# Side-chain swaps in a minibinder for a cyclic nucleotide-binding protein

The target is a cyclic nucleotide-binding domain-containing protein from Actinomycetota. Its binding site is largely helical, with neighboring strands, and mixes nonpolar surfaces with charged side chains.

Target sequence: MDAERPAAFRAVCPFRLVADEDLAQLDRETTTTDVAAGTVLFAEGDPADGVSTVLEGSVEVLKQGRVLATLGPGSVLGELSLFVASGSRTATARASSPVRLVTWHAADVRGRLARQERLATAIVADTAFVLADRLDRRTQDVLTLLRAAGTRLSVADLEHFRGRAVG

Starting minibinder, 73 residues: NKLSDVVEYQLEKSDTLELYLEILIKESSDKKLINWSKKVIKKIKEQKKELKSGDADTINSIPDEDLTKFLSN

Predicted complex (target, then binder):
């Protein structure tokens, strides 16, 4: 076991809270994958089979051919897989650059939480913290755009105000 | 339309996070995590109401490339 491999993952969500004692388990439960630009990581309707974090590169999230989000290093993909054994992907994820991913192959996550397993709890908690922060930020941006569309402000105007929020 | 697709995506992510948090509340024994999860669920429900109140015709007026640039920050 190479302890440096899983220890390096602790720089990014969802592994930031993983204890030293759990690094060997983390190594066994993760896979690192490198893909070329243009690679479809998963498509809408595909079986959900794990949660991934972008270590390097950029991933576009698409629905019906439209780009809805661009995700960089530290972004989590496929987080629903933590709780649903056979769920389907609700969007397409495509590499827009060369991408390195780490995937945690979650099984029985709910049972592991109920048993208070340290590794599973750390990963789910860190995932929840990042999802909550990013959802809040993104939702505020979307709400700002909805309000601007109603008042005919340009996107350039909104970016100016984003940098000068009054609070 | 692209902004309406982004709104739908944000609603889906909101539902996913609520599912996460409901499971944490049910299965975890960490009281701080449970209390935090309850607060976030309340915030998500309020934000979802705002997202759902957006006017569809107004949503369609923003060009795709401007939307992508703004949301990439």
């Amino acid at each position: 076991m190479d302890a440096e491999r899983p220890a390096a993952f602790r720089a990014v969500c969802p592994f930031r809270l993983v204890a030293d004692e759990d690094l060997a388990q983390l190594d066994r439960e993760t896979t690192t994958t490198d893909v070329a630009a243009g690679t479809v990581l998963f498509a809408e309707g595909d079986p959900a089979d794990g949660v991934s974090t972008v270590l390097e590169g950029s991933v576009e999230v698409l629905k019906q051919g439209r780009v809805l989000a661009t995700l960089g290093p530290g972004s989590v993909l496929g987080e629903l897989s933590l709780f649903v054994a056979s769920g389907s992907r609700t969007a397409t994820a495509r590499a827009s650059s060369p991408v390195r991913l780490v995937t945690w192959h979650a099984a029985d996550v709910r049972g592991r939480l109920a048993r208070q397993e340290r590794l599973a709890t750390a990963i789910v908690a860190d995932t929840a913290f990042v999802l909550a922060d990013r959802l809040d930020r993104r939702t505020q941006d979307v709400l700002t755009l909805l309000r601007a569309a109603g008042t005919r402000l340009s996107v350039a105007d909104l970016e100016h105000f984003r940098g000068r929020a009054v609070g | 339309n692209k902004l309406s697709d982004v709104v739908e995506y944000q609603l889906e992510k909101s539902d996913t996070l609520e599912l996460y948090l409901e499971i944490l509340i049910k299965e975890s024994s960490d009281k701080k995590l449970i209390n935090w999860s309850k607060k976030v669920i309340k915030k998500i429900k309020e934000q979802k109401k705002e997202l759902k109140s957006g006017d569809a015709d107004t949503i369609n007026s923003i060009p795709d490339e401007d939307l992508t640039k703004f949301l990439s920050n």

All structures and binding effects here are computed estimates that experiments would have to confirm. Each design makes one or more swaps in the parent, the best binder so far, and is compared with it.

## 1. V7L

Problem: V7, in binder helix 1, rests against target L146. What does a longer leucine do?

Solution: The swap is predicted to be tolerated, and the parent stays. L7 only grazes target V142 and L146, so the extra carbon seems to add little packing.

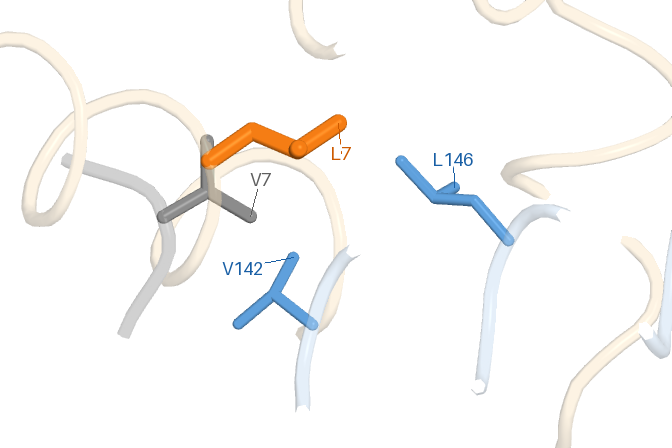
V7L beside target V142 and L146, with the old side chain gray, the new one orange and target residues blue. Here and below, any dashes link polar atoms that lie close in one sampled model; the discussion ignores those that don't recur across predictions.

## 2. Y20V/L21K

Problem: In binder helix 1, Y20 hydrogen-bonds to the target's E79 backbone and nestles among L82, F83, V124, T127, A128 and L131. Binder L21 skims target A128. How do valine and lysine compare?

Solution: This design ranks lower and is dropped. V20 packs only against target F83 and A128, while K21 brushes A128 and F129. Valine probably underfills the pocket, though the new charge may also cost something.

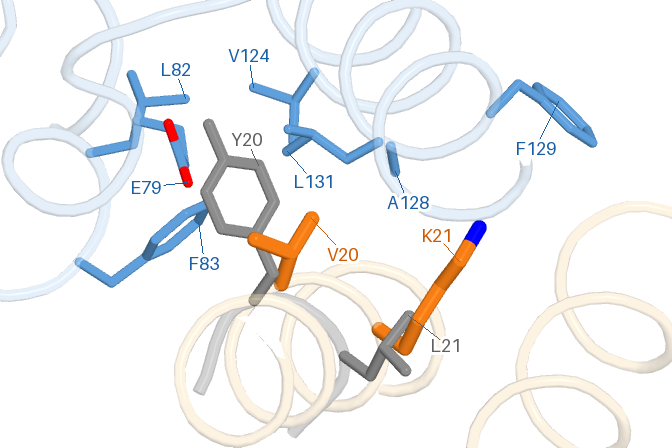
Y20V/L21K with target E79, L82, F83, V124, A128, F129 and L131.

## 3. N1M/G54Y

Problem: The binder's terminal N1 lightly touches target R138, and its loop residue G54 has no lasting target contact. What follows from methionine and tyrosine?

Solution: The result is a better predicted binder and becomes the parent. Y54 lies against target L146, while M1 only grazes R138. Covering the leucine with a ring is a plausible benefit, but neither swap is tested alone.

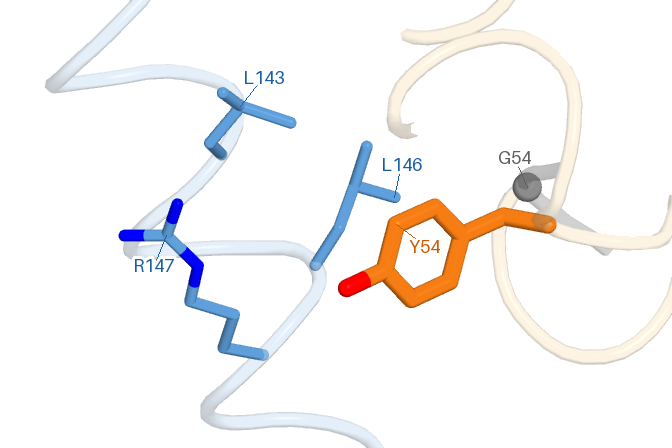
G54Y near target L143, L146 and R147.

## 4. Q10W/T16K

Problem: On binder helix 1, Q10 leans on target R138 and hydrogen-bonds to T139, while T16 meets target L80. How do tryptophan and lysine fare?

Solution: The pair is computed to be unfavorable and is set aside. W10 contacts target L135 and R138 without the hydrogen bond, and K16 trades L80 for a faint touch on F83. Either loss could be responsible.

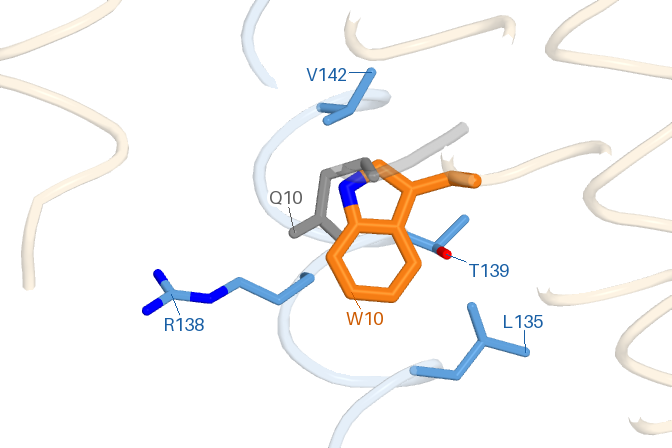
Q10W among target L135, R138, T139 and V142.

## 5. I62V/L71F

Problem: In the binder's loops, I62 contacts target L145 and A149, and L71 contacts target R138, D141, V142 and L145. What if the first shrinks and the second turns aromatic?

Solution: The ranking hardly moves, so the parent remains. V62 just reaches target A149, and F71 keeps the leucine's partners except V142. These contacts may matter little, or new packing by binder Y54 and T58 may compensate.

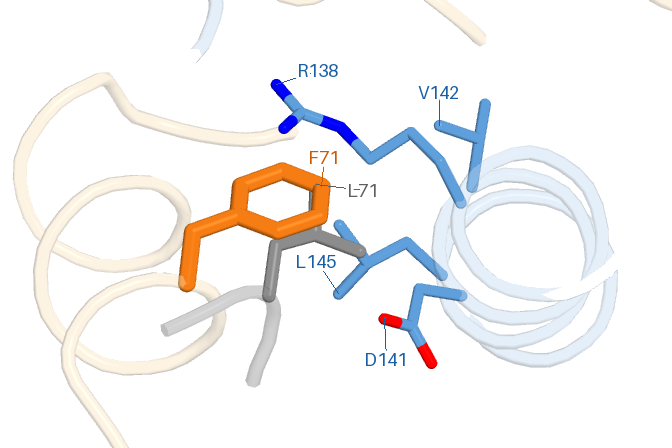
L71F with target R138, D141, V142 and L145.

## 6. L67V

Problem: L67, in binder helix 4, makes glancing contact with target L145. Does a shorter side chain matter?

Solution: Valine is computed to be neutral and is not adopted. It touches target L145 just as lightly, suggesting a peripheral position.

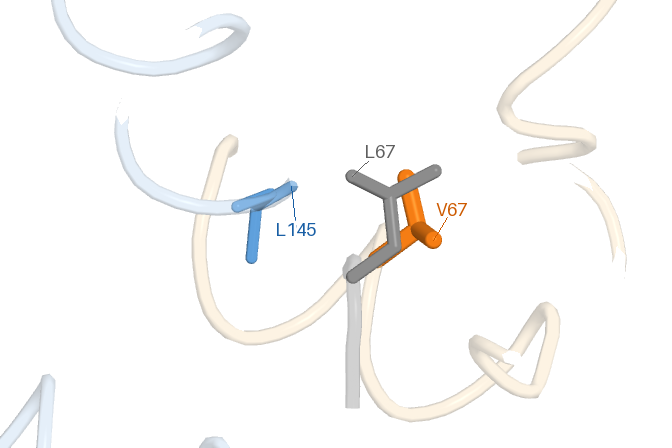
L67V next to target L145.

## 7. I23A/E27L

Problem: In binder helix 1, I23 sits against target F83 and R110. Binder E27 forms a salt bridge with target R110, contacts L113 and A114, and makes a backbone hydrogen bond to Q116. What do alanine and leucine bring?

Solution: Together they are predicted to be advantageous, and both enter the parent. A23 retains target F83, while L27 skims L113, Q116 and T121. Binder K26 no longer sits near target R110, which may ease repulsion between positive charges. Still, with several interactions lost, the contacts do not fully explain the gain.

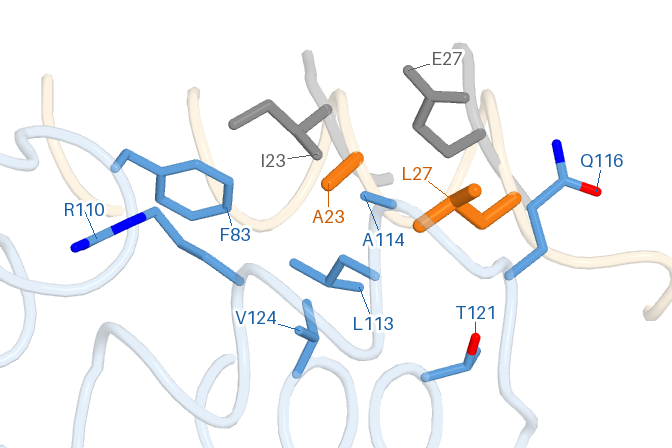
I23A/E27L with target F83, R110, L113, A114, Q116 and T121.

## 8. Y20K/L33A

Problem: Binder Y20 occupies the pocket around target F83 and L131, and L33 in binder helix 2 meets target F129. What happens with lysine and alanine?

Solution: The design ranks far lower and is discarded. K20 still lies along target E79, F83, T127, A128 and L131, but loses the hydrogen bond, and A33 makes no stable contact. Placing a charge in a mostly nonpolar pocket is probably costly, and uncovering F129 may add to the penalty.

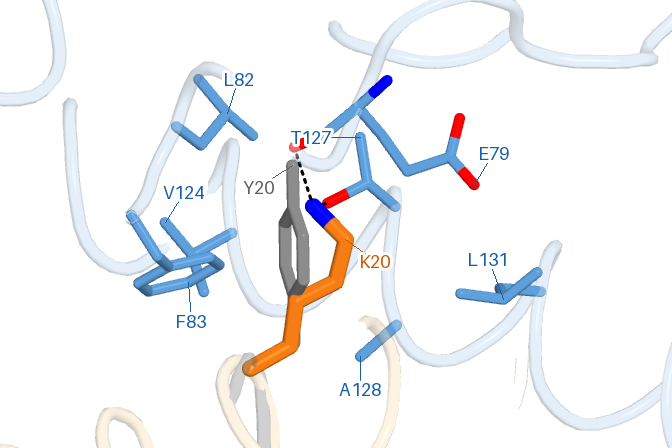
Y20K among target E79, L82, F83, V124, T127, A128 and L131.

## 9. Q10Y/L51S

Problem: Binder Q10 contacts target R138 and hydrogen-bonds to T139, while L51 in binder helix 2 rests on target T139 and L143. How do tyrosine and serine perform?

Solution: They make a poorer predicted binder, and the parent stands. Y10 meets target L135, R138 and V142 but forfeits the hydrogen bond, and S51 scarcely reaches L143 and L146. The missing bond and the thinner nonpolar packing may both contribute.

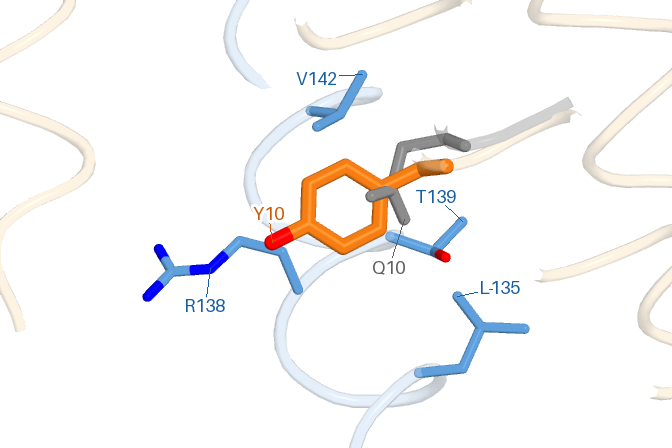
Q10Y beside target L135, R138, T139 and V142.

## 10. I62L

Problem: Binder loop residue I62 lies against target L145 and A149. What does moving its branch point do?

Solution: Leucine ranks level with the parent and is not kept. It has the same target partners, so either shape appears to suit this patch.

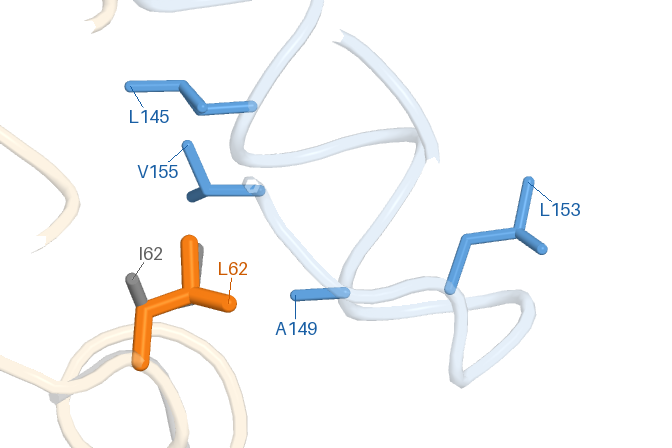
I62L near target L145, A149, L153 and V155.

## 11. I59W/I62Y

Problem: I59 in binder helix 3 brushes target L146, and binder I62 contacts target L145 and A149. What is the effect of aromatic rings at both positions?

Solution: They are predicted to be tolerated, with no gain to carry forward. W59 still only brushes target L146. Y62 hydrogen-bonds to the target backbone at L145 and A149 and extends its packing to V155, a reminder that added contacts need not raise a ranking.

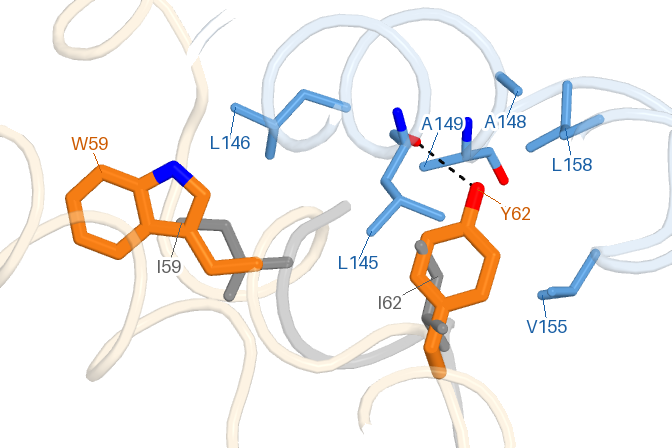
I59W/I62Y with target L145, L146, A148, A149, V155 and L158.

## 12. Y20F/N73F

Problem: Binder Y20 fills its pocket and bonds to the target's E79 backbone, while the binder's last residue, N73, grazes target T70 and R138. What if both become phenylalanine?

Solution: The design ranks about the same, leaving the parent in place. F20 preserves the tyrosine's packing without the hydrogen bond, and F73 finds no steady partner. The ring at position 20 therefore seems to matter more than the hydroxyl.

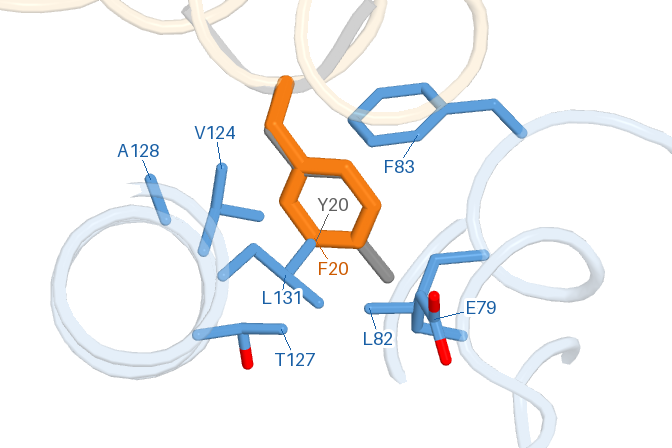
Y20F among target E79, L82, F83, V124, T127, A128 and L131.

## 13. D5E/Y54W

Problem: D5 in binder helix 1 forms a salt bridge with target R66 and touches L68, while binder Y54 covers target L146. How do larger side chains of similar chemistry compare?

Solution: The computed effect is negligible, and neither swap is retained. E5 keeps the salt bridge but loses L68, and W54 spreads over target L146, R147 and G150. Each probably does much the same job as its predecessor.

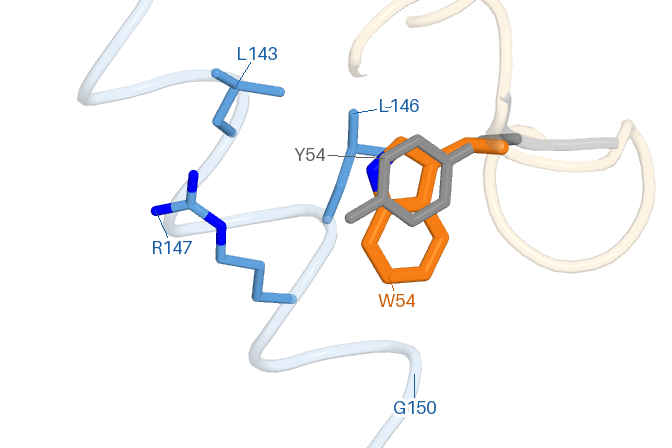
Y54W beside target L143, L146, R147 and G150.

## 14. L24W/L51M

Problem: L24 in binder helix 1 contacts target V124 and A125, and binder L51 contacts target T139 and L143. What comes of tryptophan and methionine?

Solution: This combination is predicted to be damaging and goes no further. W24 keeps only target V124, while M51 adds L146 to the leucine's partners. Binder M1 and D5 also lose packing on a target strand. The bulky ring may shift the binder, although methionine could share the blame.

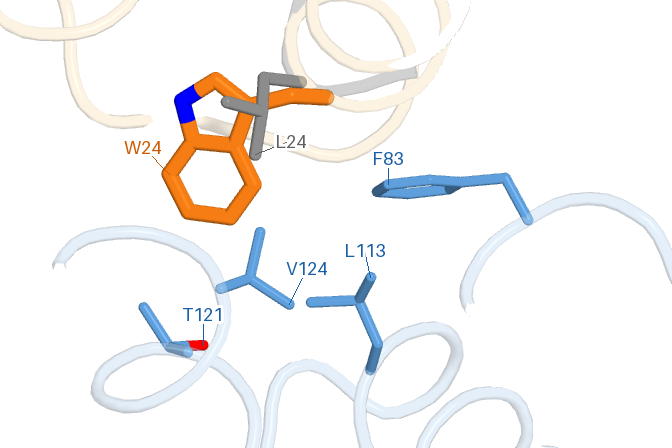
L24W, with the old binder laid onto the new pose, near target F83, L113, T121 and V124.

## 15. S14W/Y20N

Problem: In binder helix 1, S14 just reaches target L135, and Y20 sits between target residues including L82, F83 and L131. What if the first grows to tryptophan and the second becomes asparagine?

Solution: A much poorer predicted binder results, and the parent is kept. W14 packs along target L135, D136 and T139 and hydrogen-bonds to T139, but N20 holds only F83. The likeliest reading is that a small polar residue leaves the pocket unfilled; the tryptophan's own effect is unknown.

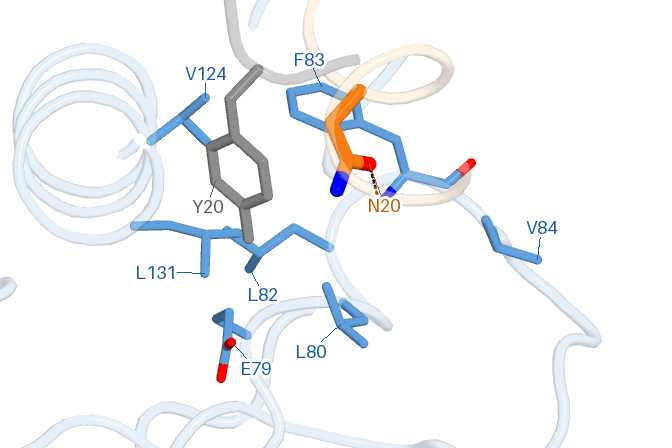
Y20N with target E79, L80, L82, F83, V124 and L131.

## 16. L3M

Problem: L3, at the start of binder helix 1, rests on target L146. What does unbranched methionine change?

Solution: The swap is computed to be favorable and joins the parent. M3 contacts target V142, L145 and L146, and binder I62 now reaches L146 too. The longer, flexible chain probably follows this nonpolar surface more closely.

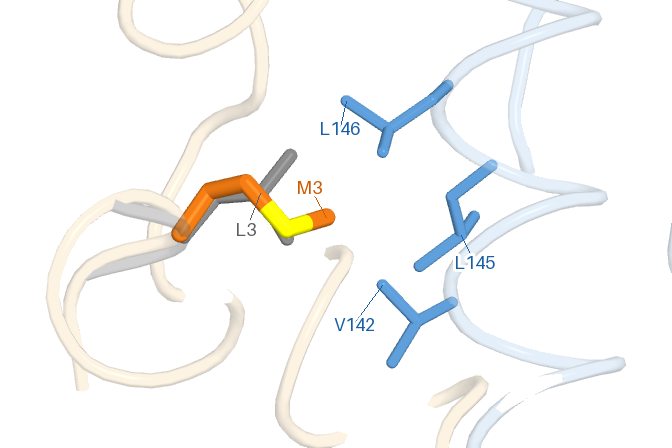
L3M against target V142, L145 and L146.

## 17. K13Y/A23D

Problem: On binder helix 1, K13 forms a salt bridge with target E79, and A23 touches target F83. How do tyrosine and aspartate fare?

Solution: The design ranks lower and is not pursued. Y13 hydrogen-bonds to target R134 and contacts L135, while D23 keeps F83 and forms a salt bridge with R110. Losing the E79 pairing, or putting a charge against F83, may outweigh these additions.

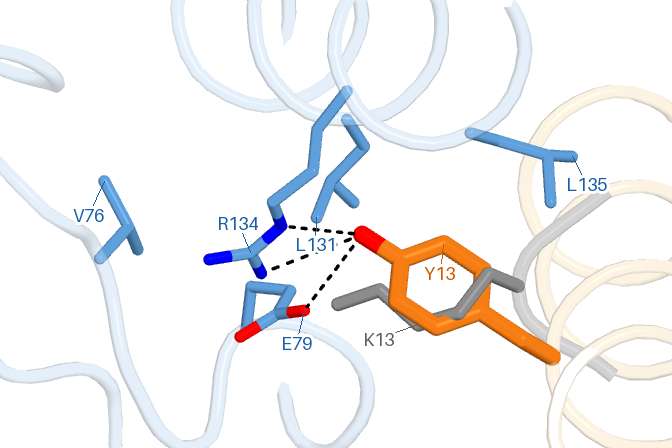
K13Y near target V76, E79, L131, R134 and L135.

## 18. L51R

Problem: In the current parent, L51 of helix 2 lies against target L143. What does arginine do here?

Solution: It is predicted to be damaging, so leucine stays. R51 still contacts target L143, while binder M1, Y9 and Q10 lose interactions elsewhere. Serine and methionine here also appear in lower-ranked designs, alongside other swaps, so leucine's shape and nonpolar character may both count.

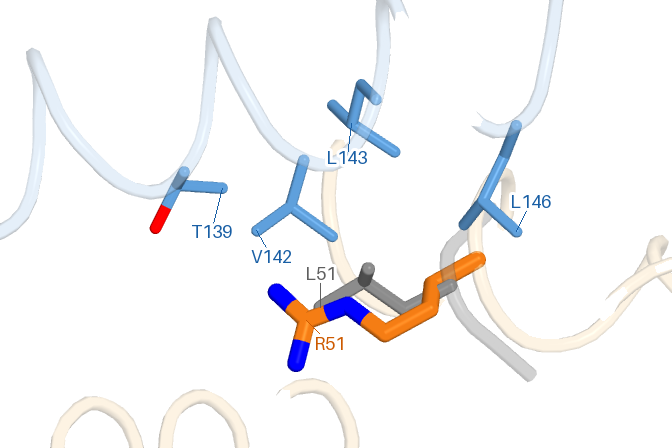
L51R with target T139, V142, L143 and L146.

## The best design and what the target wants

Design 16 is the best overall. It carries N1M/L3M/I23A/E27L/G54Y, ranks far higher than the start, and has a confidently predicted interface.

Final sequence: MKMSDVVEYQLEKSDTLELYLEALIKLSSDKKLINWSKKVIKKIKEQKKELKSYDADTINSIPDEDLTKFLSN

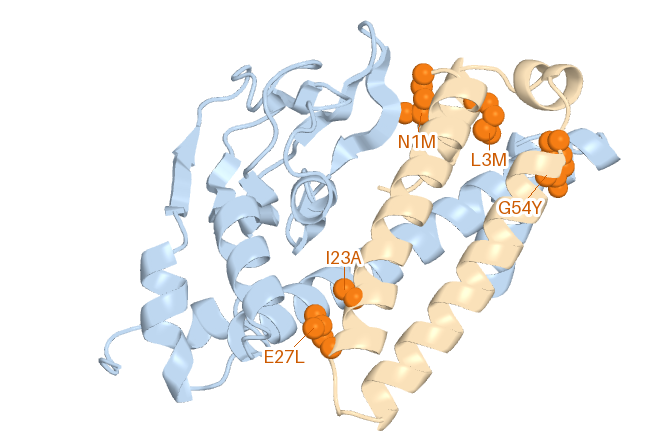
The final complex, with the target pale blue, the binder pale orange and side chains that differ from the start as orange spheres.

The predictions favor an aromatic ring at binder position 20, tyrosine or phenylalanine, in the pocket lined by target L82, F83, V124 and L131. Binder L17, L24, L33 and W36 extend the nonpolar face. Farther along the target helix, they favor leucine at binder position 51 against L143 and methionine at 3 against V142, L145 and L146. An aromatic at 54 with methionine at 1, and alanine at 23 with leucine at 27, are supported only as pairs.

The best model also keeps polar partnerships: binder Q10 with target T139, binder K13 with target E79, and an acid at binder position 5 with target R66. Binder positions 7, 59, 62, 67, 71 and 73 accept the swaps tried without predicted gain.

Above all, the predictions argue against small or charged residues at binder position 20. They also disfavor arginine at 51 and, less certainly because the swaps come in pairs, aromatic rings at 10, 13 or 24.